Designing a nanobody against an XRE-family transcriptional regulator

The binder covers a mostly helical surface on an actinomycete transcriptional regulator with an XRE-family helix-turn-helix domain. Small and nonpolar side chains fill the middle of this patch, with charged ones around its rim. All structures and outcomes here are computed, and none has been tested by experiment.

Target sequence: MTDGNRTGSALQEQAVQHLCRVLRSARETRGLTQAQIAESAGMTRNHYQLLEAGRSATGDLANPRLSTICALANVLELPLGDLLA

Starting nanobody: QVQLQESGGGLVQAGGSLRLSCAASGSIRFPIRMGWYRQAPGKQRELVAAIRVTGRKDYANSVKGRFTISRDNAANTVYLQMNSLKPEDTAVYYCNVGQYINAGEIEDYWGQGTQVTVSS

The predicted pose of the binder on its target:
């Protein structure tokens, strides 16, 4: 059982932790900075930085829009499914 | 708003070389892709080469080995080095830039085009 999520479900917590690992790994493998990924995906650097840390602006568990996940998959050239599971 | 300024076109003999440049300015950030299309009279516009933010390059089969695309991210400029030019490369070459304006929407910007003419 996952722990530490004050506002989300266990499945959401698992999905966010997976997303964070994949985003970081894919970005580093491609030699891109957080700023470069954010700008390329139409996001602010702060928003991307929080997302890669698994958090929302309110400090809760990250809950990105599907459009955000799709843009990141496109920028990183990953199958969308790789970001989710 | 993004403005694209193309340069480097012209008249060249077969076997020669040209280098096209396209500088992007305005509300440009870090485009997901930059590239070149071309259109010869009576034909549909076709992709020539594209380069993505990851560095991945794609070329039309007809130009592989002769053309090289590159981008200078600090200058927001994309280049097309065209070597071993053939008469069938004669076309108007258009710069294209694709950029997310937010996570849900990509906008495409097009240059006005630059003529490349390859004589025998």
């Amino acid at each position: 059982m996952t722990d530490g999520n004050r506002t989300g479900s266990a499945l959401q917590e698992q999905a966010v932790q997976h997303l964070c690992r994949v985003l970081r790994s894919a970005r580093e493998t491609r030699g891109l900075t957080q700023a470069q990924i954010a700008e390329s995906a139409g996001m602010t650097r702060n928003h991307y930085q929080l997302l890669e840390a698994g958090r929302s602006a309110t400090g809760d568990l990250a809950n990105p829009r599907l459009s955000t996940i799709c843009a990141l998959a496109n920028v990183l050239e990953l199958p969308l499914g790789d970001l989710l599971a | 708003q993004v403005q694209l300024q193309e340069s480097g076109g012209g008249l060249v003999q077969a076997g020669g070389s040209l280098r096209l440049s396209c500088a992007a300015s305005g509300s440009i950030r870090f485009p997901i892709r930059m590239g070149w299309y071309r259109q010869a009279p009576g034909k549909q516009r076709e992709l020539v080469a594209a380069i993505r933010v990851t560095g991945r390059k794609d070329y039309a089969n007809s130009v592989k080995g002769r053309f090289t695309i590159s981008r200078d991210n600090a200058a927001n400029t994309v280049y097309l080095q065209m070597n071993s030019l053939k008469p069938e490369d004669t076309a108007v070459y258009y710069c294209n830039v694709g950029q997310y304006i937010n996570a849900g929407e990509i906008e495409d910007y097009w240059g006005q085009g630059t003529q490349v003419t390859v004589s025998s």

Residues are numbered sequentially along each chain, without antibody-specific numbering. At the start, the binder's CDR1 lays F30 against target Q36, E39 and S40, and I32 against target N74 and V75. In CDR2, V53 meets target S40, while R52, T54 and R56 gather around target E77. In CDR3, Y100 covers the middle of the patch and A103 meets target T68. Every substitution is in the binder, and each step is compared with the current lead, initially the starting nanobody.

1. Q: Should the variant with F30->Q, V53->Y, A103->W and I106->T be considered a downgrade? A: Yes, a large predicted downgrade. It cannot be placed reliably on the target. Larger side chains at 53 and 103 may crowd target S40 and T68, but no substitution can be singled out.

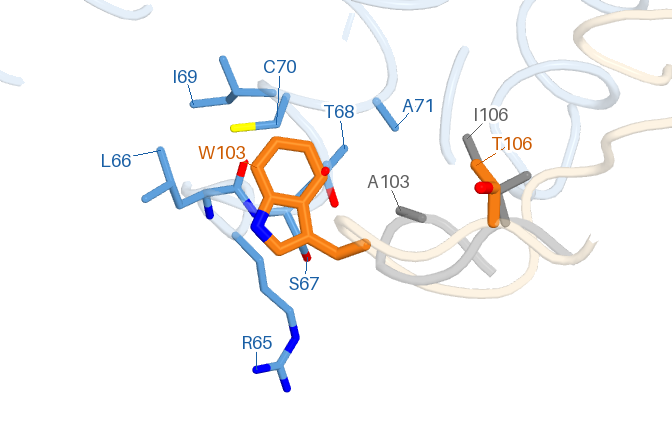
A103->W and I106->T laid onto the earlier pose near target S67 and T68, with old side chains gray, new ones orange and target residues blue. Dashes in these pictures mark polar contacts in a single prediction; the text follows the consensus of the predictions, so the two can differ.

2. Q: Should I prioritize A103->P? A: Yes, predicted binding rises. Proline keeps alanine's contact with target T68 and adds target G42. Its compact ring probably fits this shallow spot and may stiffen CDR3. This variant becomes the current lead.

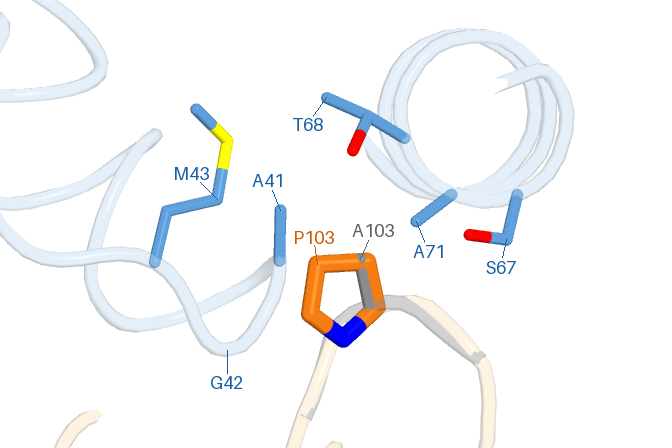
A103->P beside target G42 and T68.

3. Q: Can I101->S out-bind the current lead? A: No, it is predicted to roughly tie. Both side chains only graze target G42, so the hydrophobic bulk probably contributes little. Binder F30 loses its packing against target S40, and the lead stays.

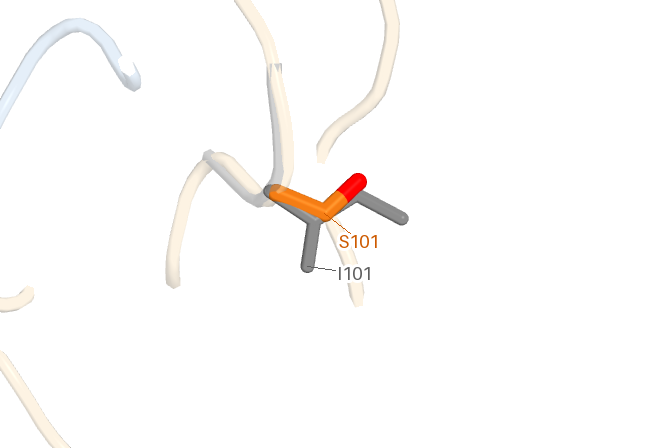
I101->S, with no target residue close enough to be drawn.

4. Q: Would F30->Y, R52->I, T54->D and P103->R hurt binding? A: Yes, they are predicted to hurt badly. No dependable binding geometry emerges. Removing R52's salt bridge to target E77 while putting an acid nearby is a plausible cause, though the substitutions are not separated.

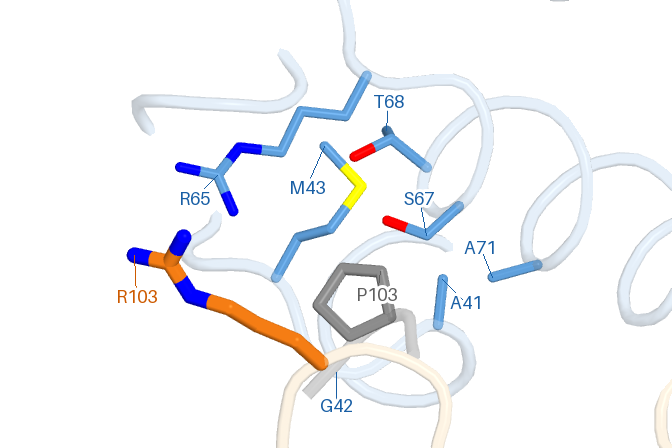
P103->R laid onto the earlier pose near target G42, R65 and T68.

5. Q: Would ordering R29->Y give me a better binder? A: No, a much worse one is expected. Arginine only brushes target E39 and G42, whereas tyrosine rests against E39. However, binder F30 loses packing with target E39 and S40, and binder R52 with target E77. The ring may displace its neighbor, and a positive charge near E39 is gone.

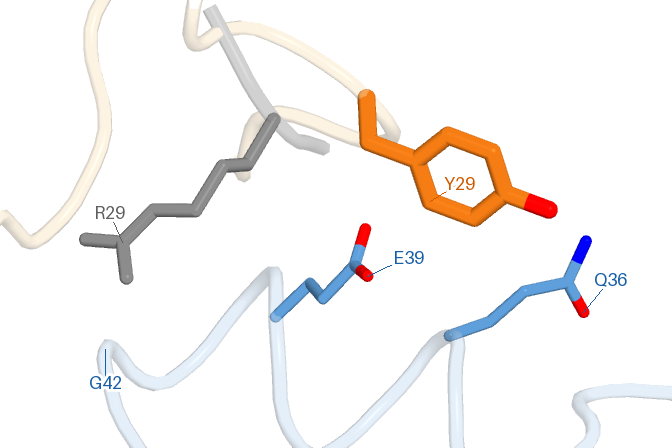
R29->Y near target Q36, E39 and G42.

6. Q: Is combining I32->L, I101->D, P103->G and G104->Q a downgrade? A: Yes, a predicted downgrade. Leucine preserves the contacts with target N74 and V75, but D101 and Q104 find no lasting partner. Glycine gives up proline's fit against target G42 and T68, so a looser CDR3 may contribute.

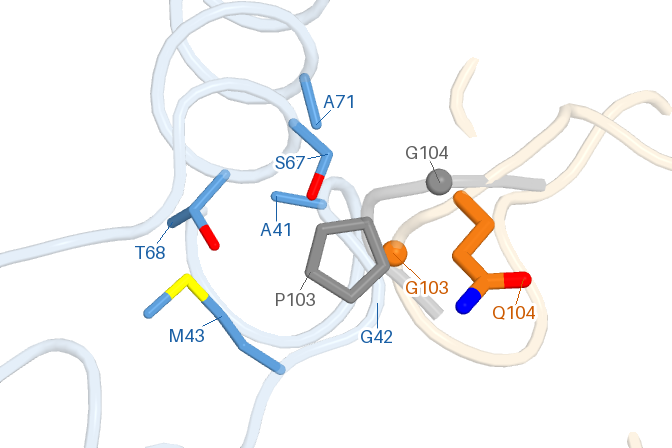
P103->G and G104->Q near target G42, S67 and T68.

7. Q: Should I prioritize G104->E? A: There is no particular reason to, as predicted binding is about unchanged. Glycine skims target S67, while glutamate leans on it and forms a hydrogen bond. Binder F30 loses packing with target S40, and P103 with target T68, perhaps cancelling the gain. The lead stays.

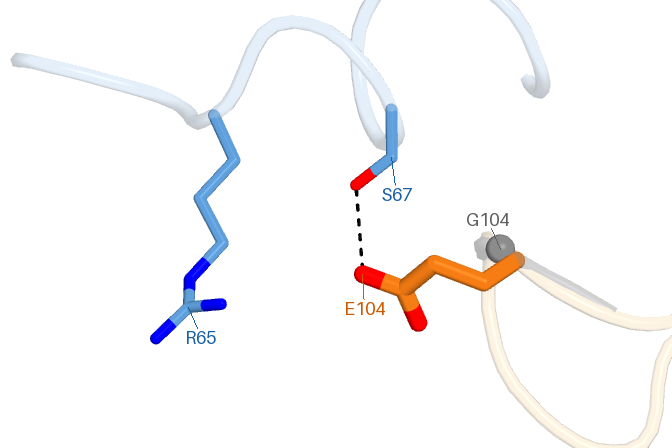
G104->E near target R65 and S67.

8. Q: Can F30->R, R56->H, N102->T and P103->F together out-bind the current lead? A: No, they are predicted to fall far short. Arginine preserves F30's contacts, and position 102 remains marginal. Histidine trades the salt bridge with target E77 for a hydrogen bond, and F103 leaves target G42 and T68 for R65. Either change could be costly.

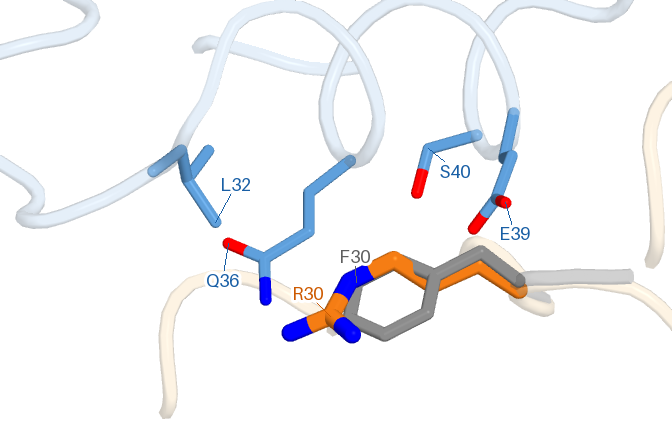
F30->R beside target Q36, E39 and S40.

9. Q: Would V53->T hurt how this binder sticks? A: Yes, it is predicted to hurt severely. Valine sits against target S40, and the variant has no trustworthy pose. Threonine is nearly the same shape but swaps a methyl for a hydroxyl, suggesting that this spot needs a nonpolar side chain.

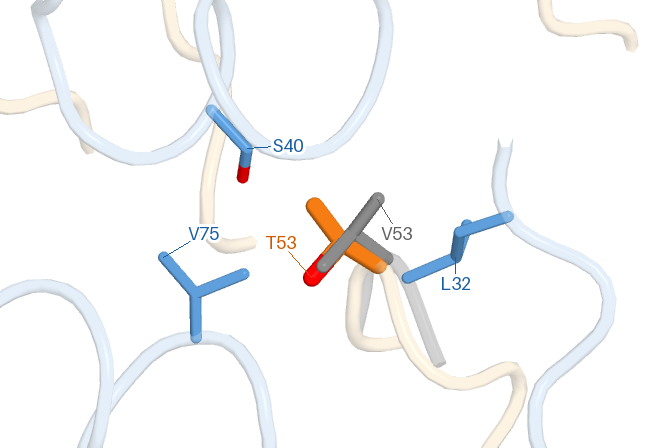
V53->T laid onto the earlier pose near target L32, S40 and V75.

10. Q: Would ordering I32->L, Y100->F, P103->A and E105->G give me a better binder? A: No, a much worse one is predicted. Phenylalanine still covers the middle of the patch but lacks tyrosine's hydroxyl, losing the hydrogen bond to target N74. Alanine gives up target G42. Contacts at binder positions 32 and 105 are unchanged, so the lost hydroxyl and proline are the likelier causes.

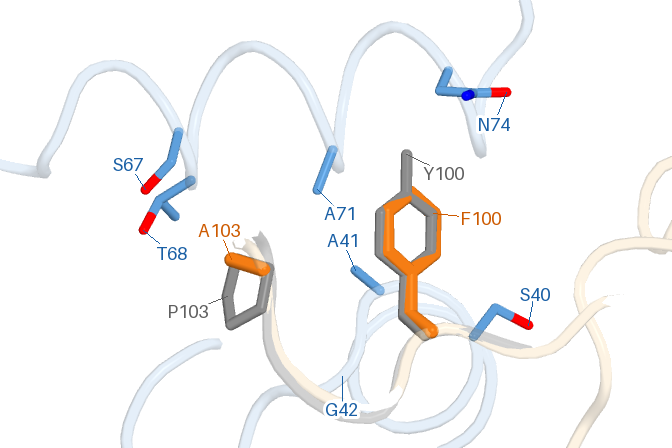
Y100->F and P103->A near target G42, T68, A71 and N74.

11. Q: Should I32->L, V53->I, Y100->F and P103->N together count as a downgrade? A: Yes, a predicted downgrade. Position 100 again loses its hydrogen bond, binder L32 holds only target V75, I53 makes only glancing contacts, and N103 has no steady partner. New hydrogen bonds from binder F30 and Q99 to the backbone of target S40 and E39 apparently fail to compensate.

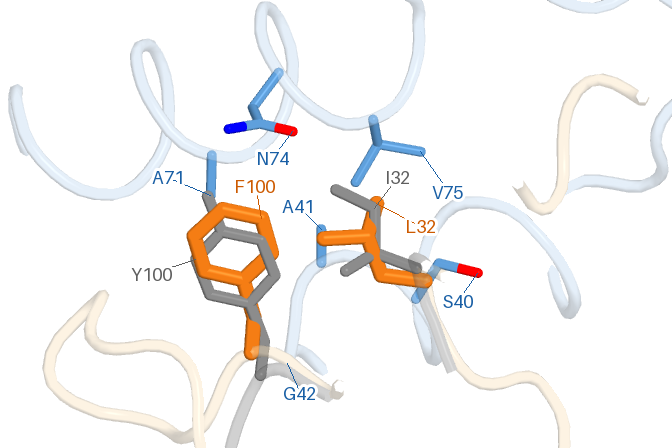
Y100->F and I32->L near target A71, N74 and V75.

12. Q: Should I prioritize R29->F, V53->W, Y100->D and I101->L? A: No, predicted binding falls sharply. The variant's placement is uncertain. Tryptophan may be too large beside target S40, and aspartate puts a charge where tyrosine covered target A41 and A71, but neither is tested alone.

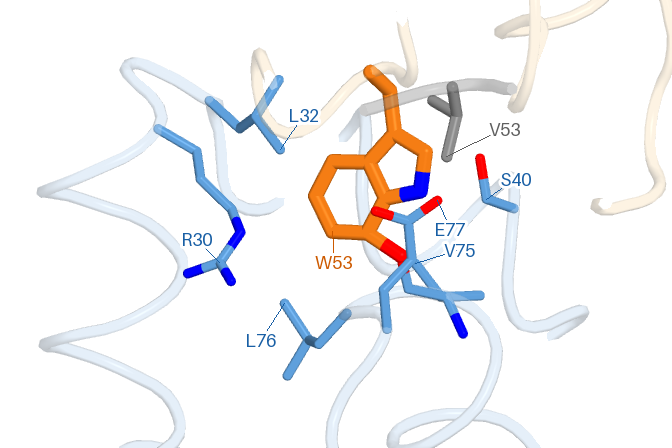
V53->W near target L32, S40 and V75.

13. Q: Can V53->K out-bind the current lead? A: No, it is predicted to fall far short. Lysine keeps target S40 and reaches V75, while binder T54 loses target L76. Placing a charge in these largely nonpolar surroundings probably costs more than the extra contact returns.

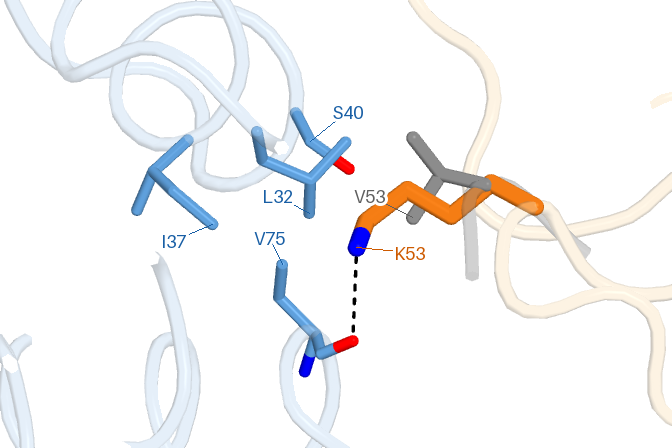
V53->K near target L32, I37, S40 and V75.

14. Q: Would F30->K hurt binding? A: Yes, it is predicted to hurt. Lysine retains target Q36, E39 and the backbone hydrogen bond to S40, but no longer packs against S40. Binder T54 also loses target L76. A slender, charged chain may cover this helix less well than the ring.

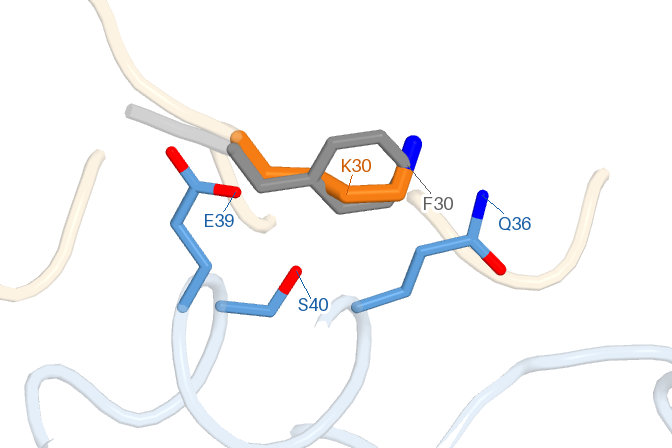
F30->K beside target Q36, E39 and S40.

15. Q: Would ordering I32->F, T54->N, Y100->F and P103->A give me a better binder? A: No, a far worse one is expected. No reliable pose is found. The last two substitutions repeat part of step 10, and the others add bulk beside target V75 and alter a hydrogen-bond partner of target E77. Their shares are unknown.

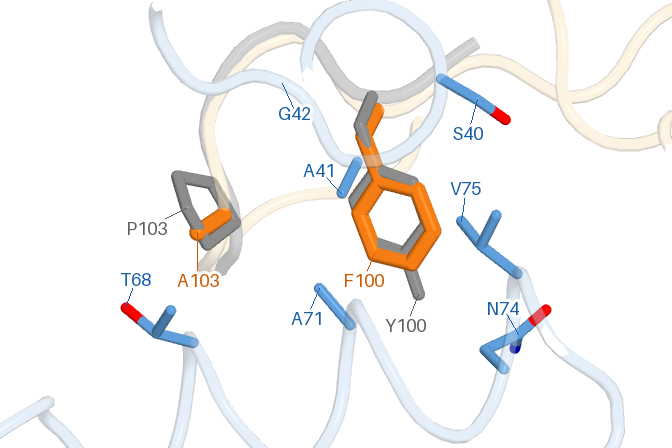
Y100->F and P103->A near target A41, T68 and N74.

16. Q: Is the variant with F30->L, I32->L, D58->K and G104->E a downgrade? A: No, a predicted upgrade. Both leucines preserve their predecessors' contacts, and position 58 stays off the target. E104 hydrogen-bonds to target S67 and now forms a salt bridge with target R65. That pairing may help, but G104->E alone only tied in step 7, so the credit belongs to the combination. All four substitutions carry forward in the new lead.

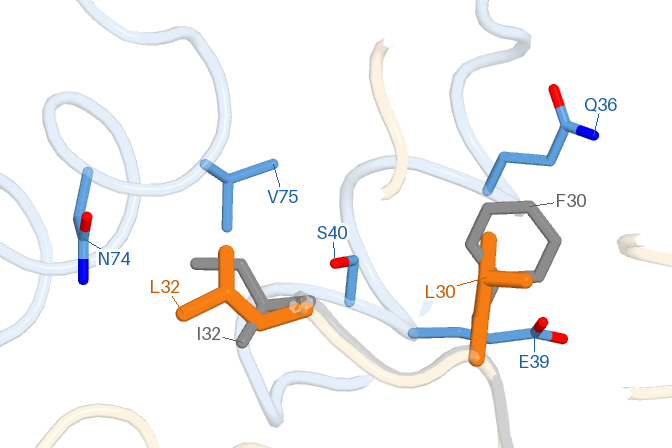
F30->L and I32->L near target Q36, E39, S40, N74 and V75.

17. Q: Should I prioritize L30->F, G98->S, P103->N and E104->I? A: No, predicted binding falls. Position 30 keeps its contacts, and position 98 has no steady ones. Asparagine gains hydrogen bonds to target T68 and the backbone of A41 and G42, but isoleucine loses the R65 salt bridge and S67 hydrogen bond. Those losses, or the missing proline, may outweigh the gains.

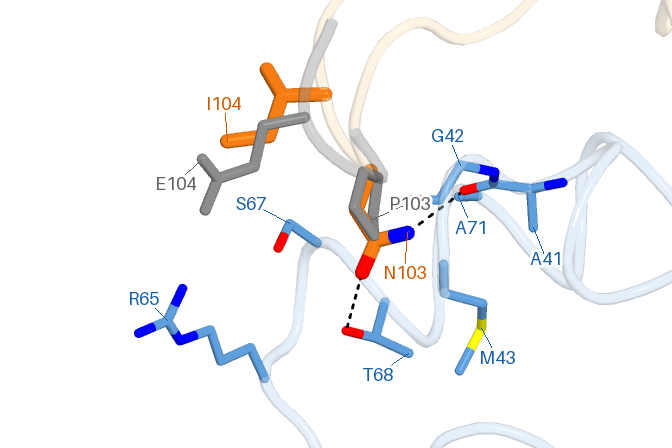
P103->N and E104->I near target G42, R65, S67 and T68.

18. Q: Can R52->I out-bind the current lead? A: No, it is predicted to fall short. Isoleucine still touches target E77 but cannot reproduce arginine's salt bridge or its hydrogen bonds to target N74. Binder R29, T54 and Y100 also lose some packing, suggesting that R52 helps seat the wider interface.

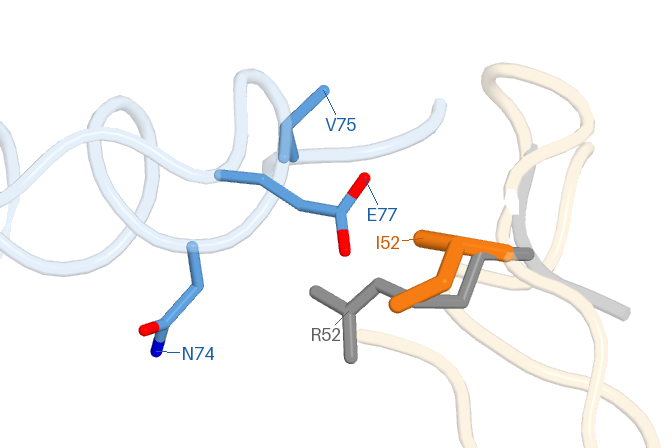
R52->I near target N74, V75 and E77.

The best design overall comes from step 16 and has a confidently predicted interface. It differs from the start by F30->L, I32->L, D58->K, A103->P and G104->E.

Final nanobody: QVQLQESGGGLVQAGGSLRLSCAASGSIRLPLRMGWYRQAPGKQRELVAAIRVTGRKKYANSVKGRFTISRDNAANTVYLQMNSLKPEDTAVYYCNVGQYINPEEIEDYWGQGTQVTVSS

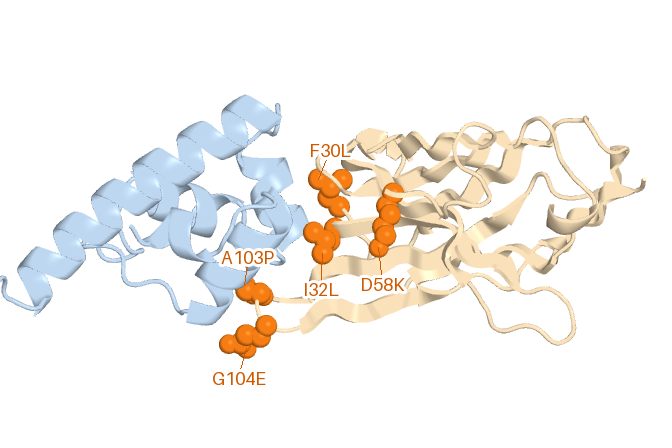
The final complex, with the target pale blue, the binder pale orange and side chains that differ from the start as orange spheres.

For this target, the predictions favor a nonpolar center flanked by complementary charges. In the center, that means valine at binder position 53, leucine or isoleucine at 32, and tyrosine at 100, whose hydroxyl reaches target N74. Every variant lacking that tyrosine fares worse, although each carries other substitutions. Leucine or phenylalanine at 30 covers target Q36, E39 and S40, and proline at 103 suits target G42.

At the rim, the predictions favor binder R52, T54 and R56 around target E77, and binder R29 near target E39. Glutamate at 104 can pair with target R65 and S67, though it brings no clear gain alone, and position 101 tolerates serine. The predictions argue against polar or charged side chains at 53, lysine at 30, tyrosine at 29, and giving up the arginine at 52.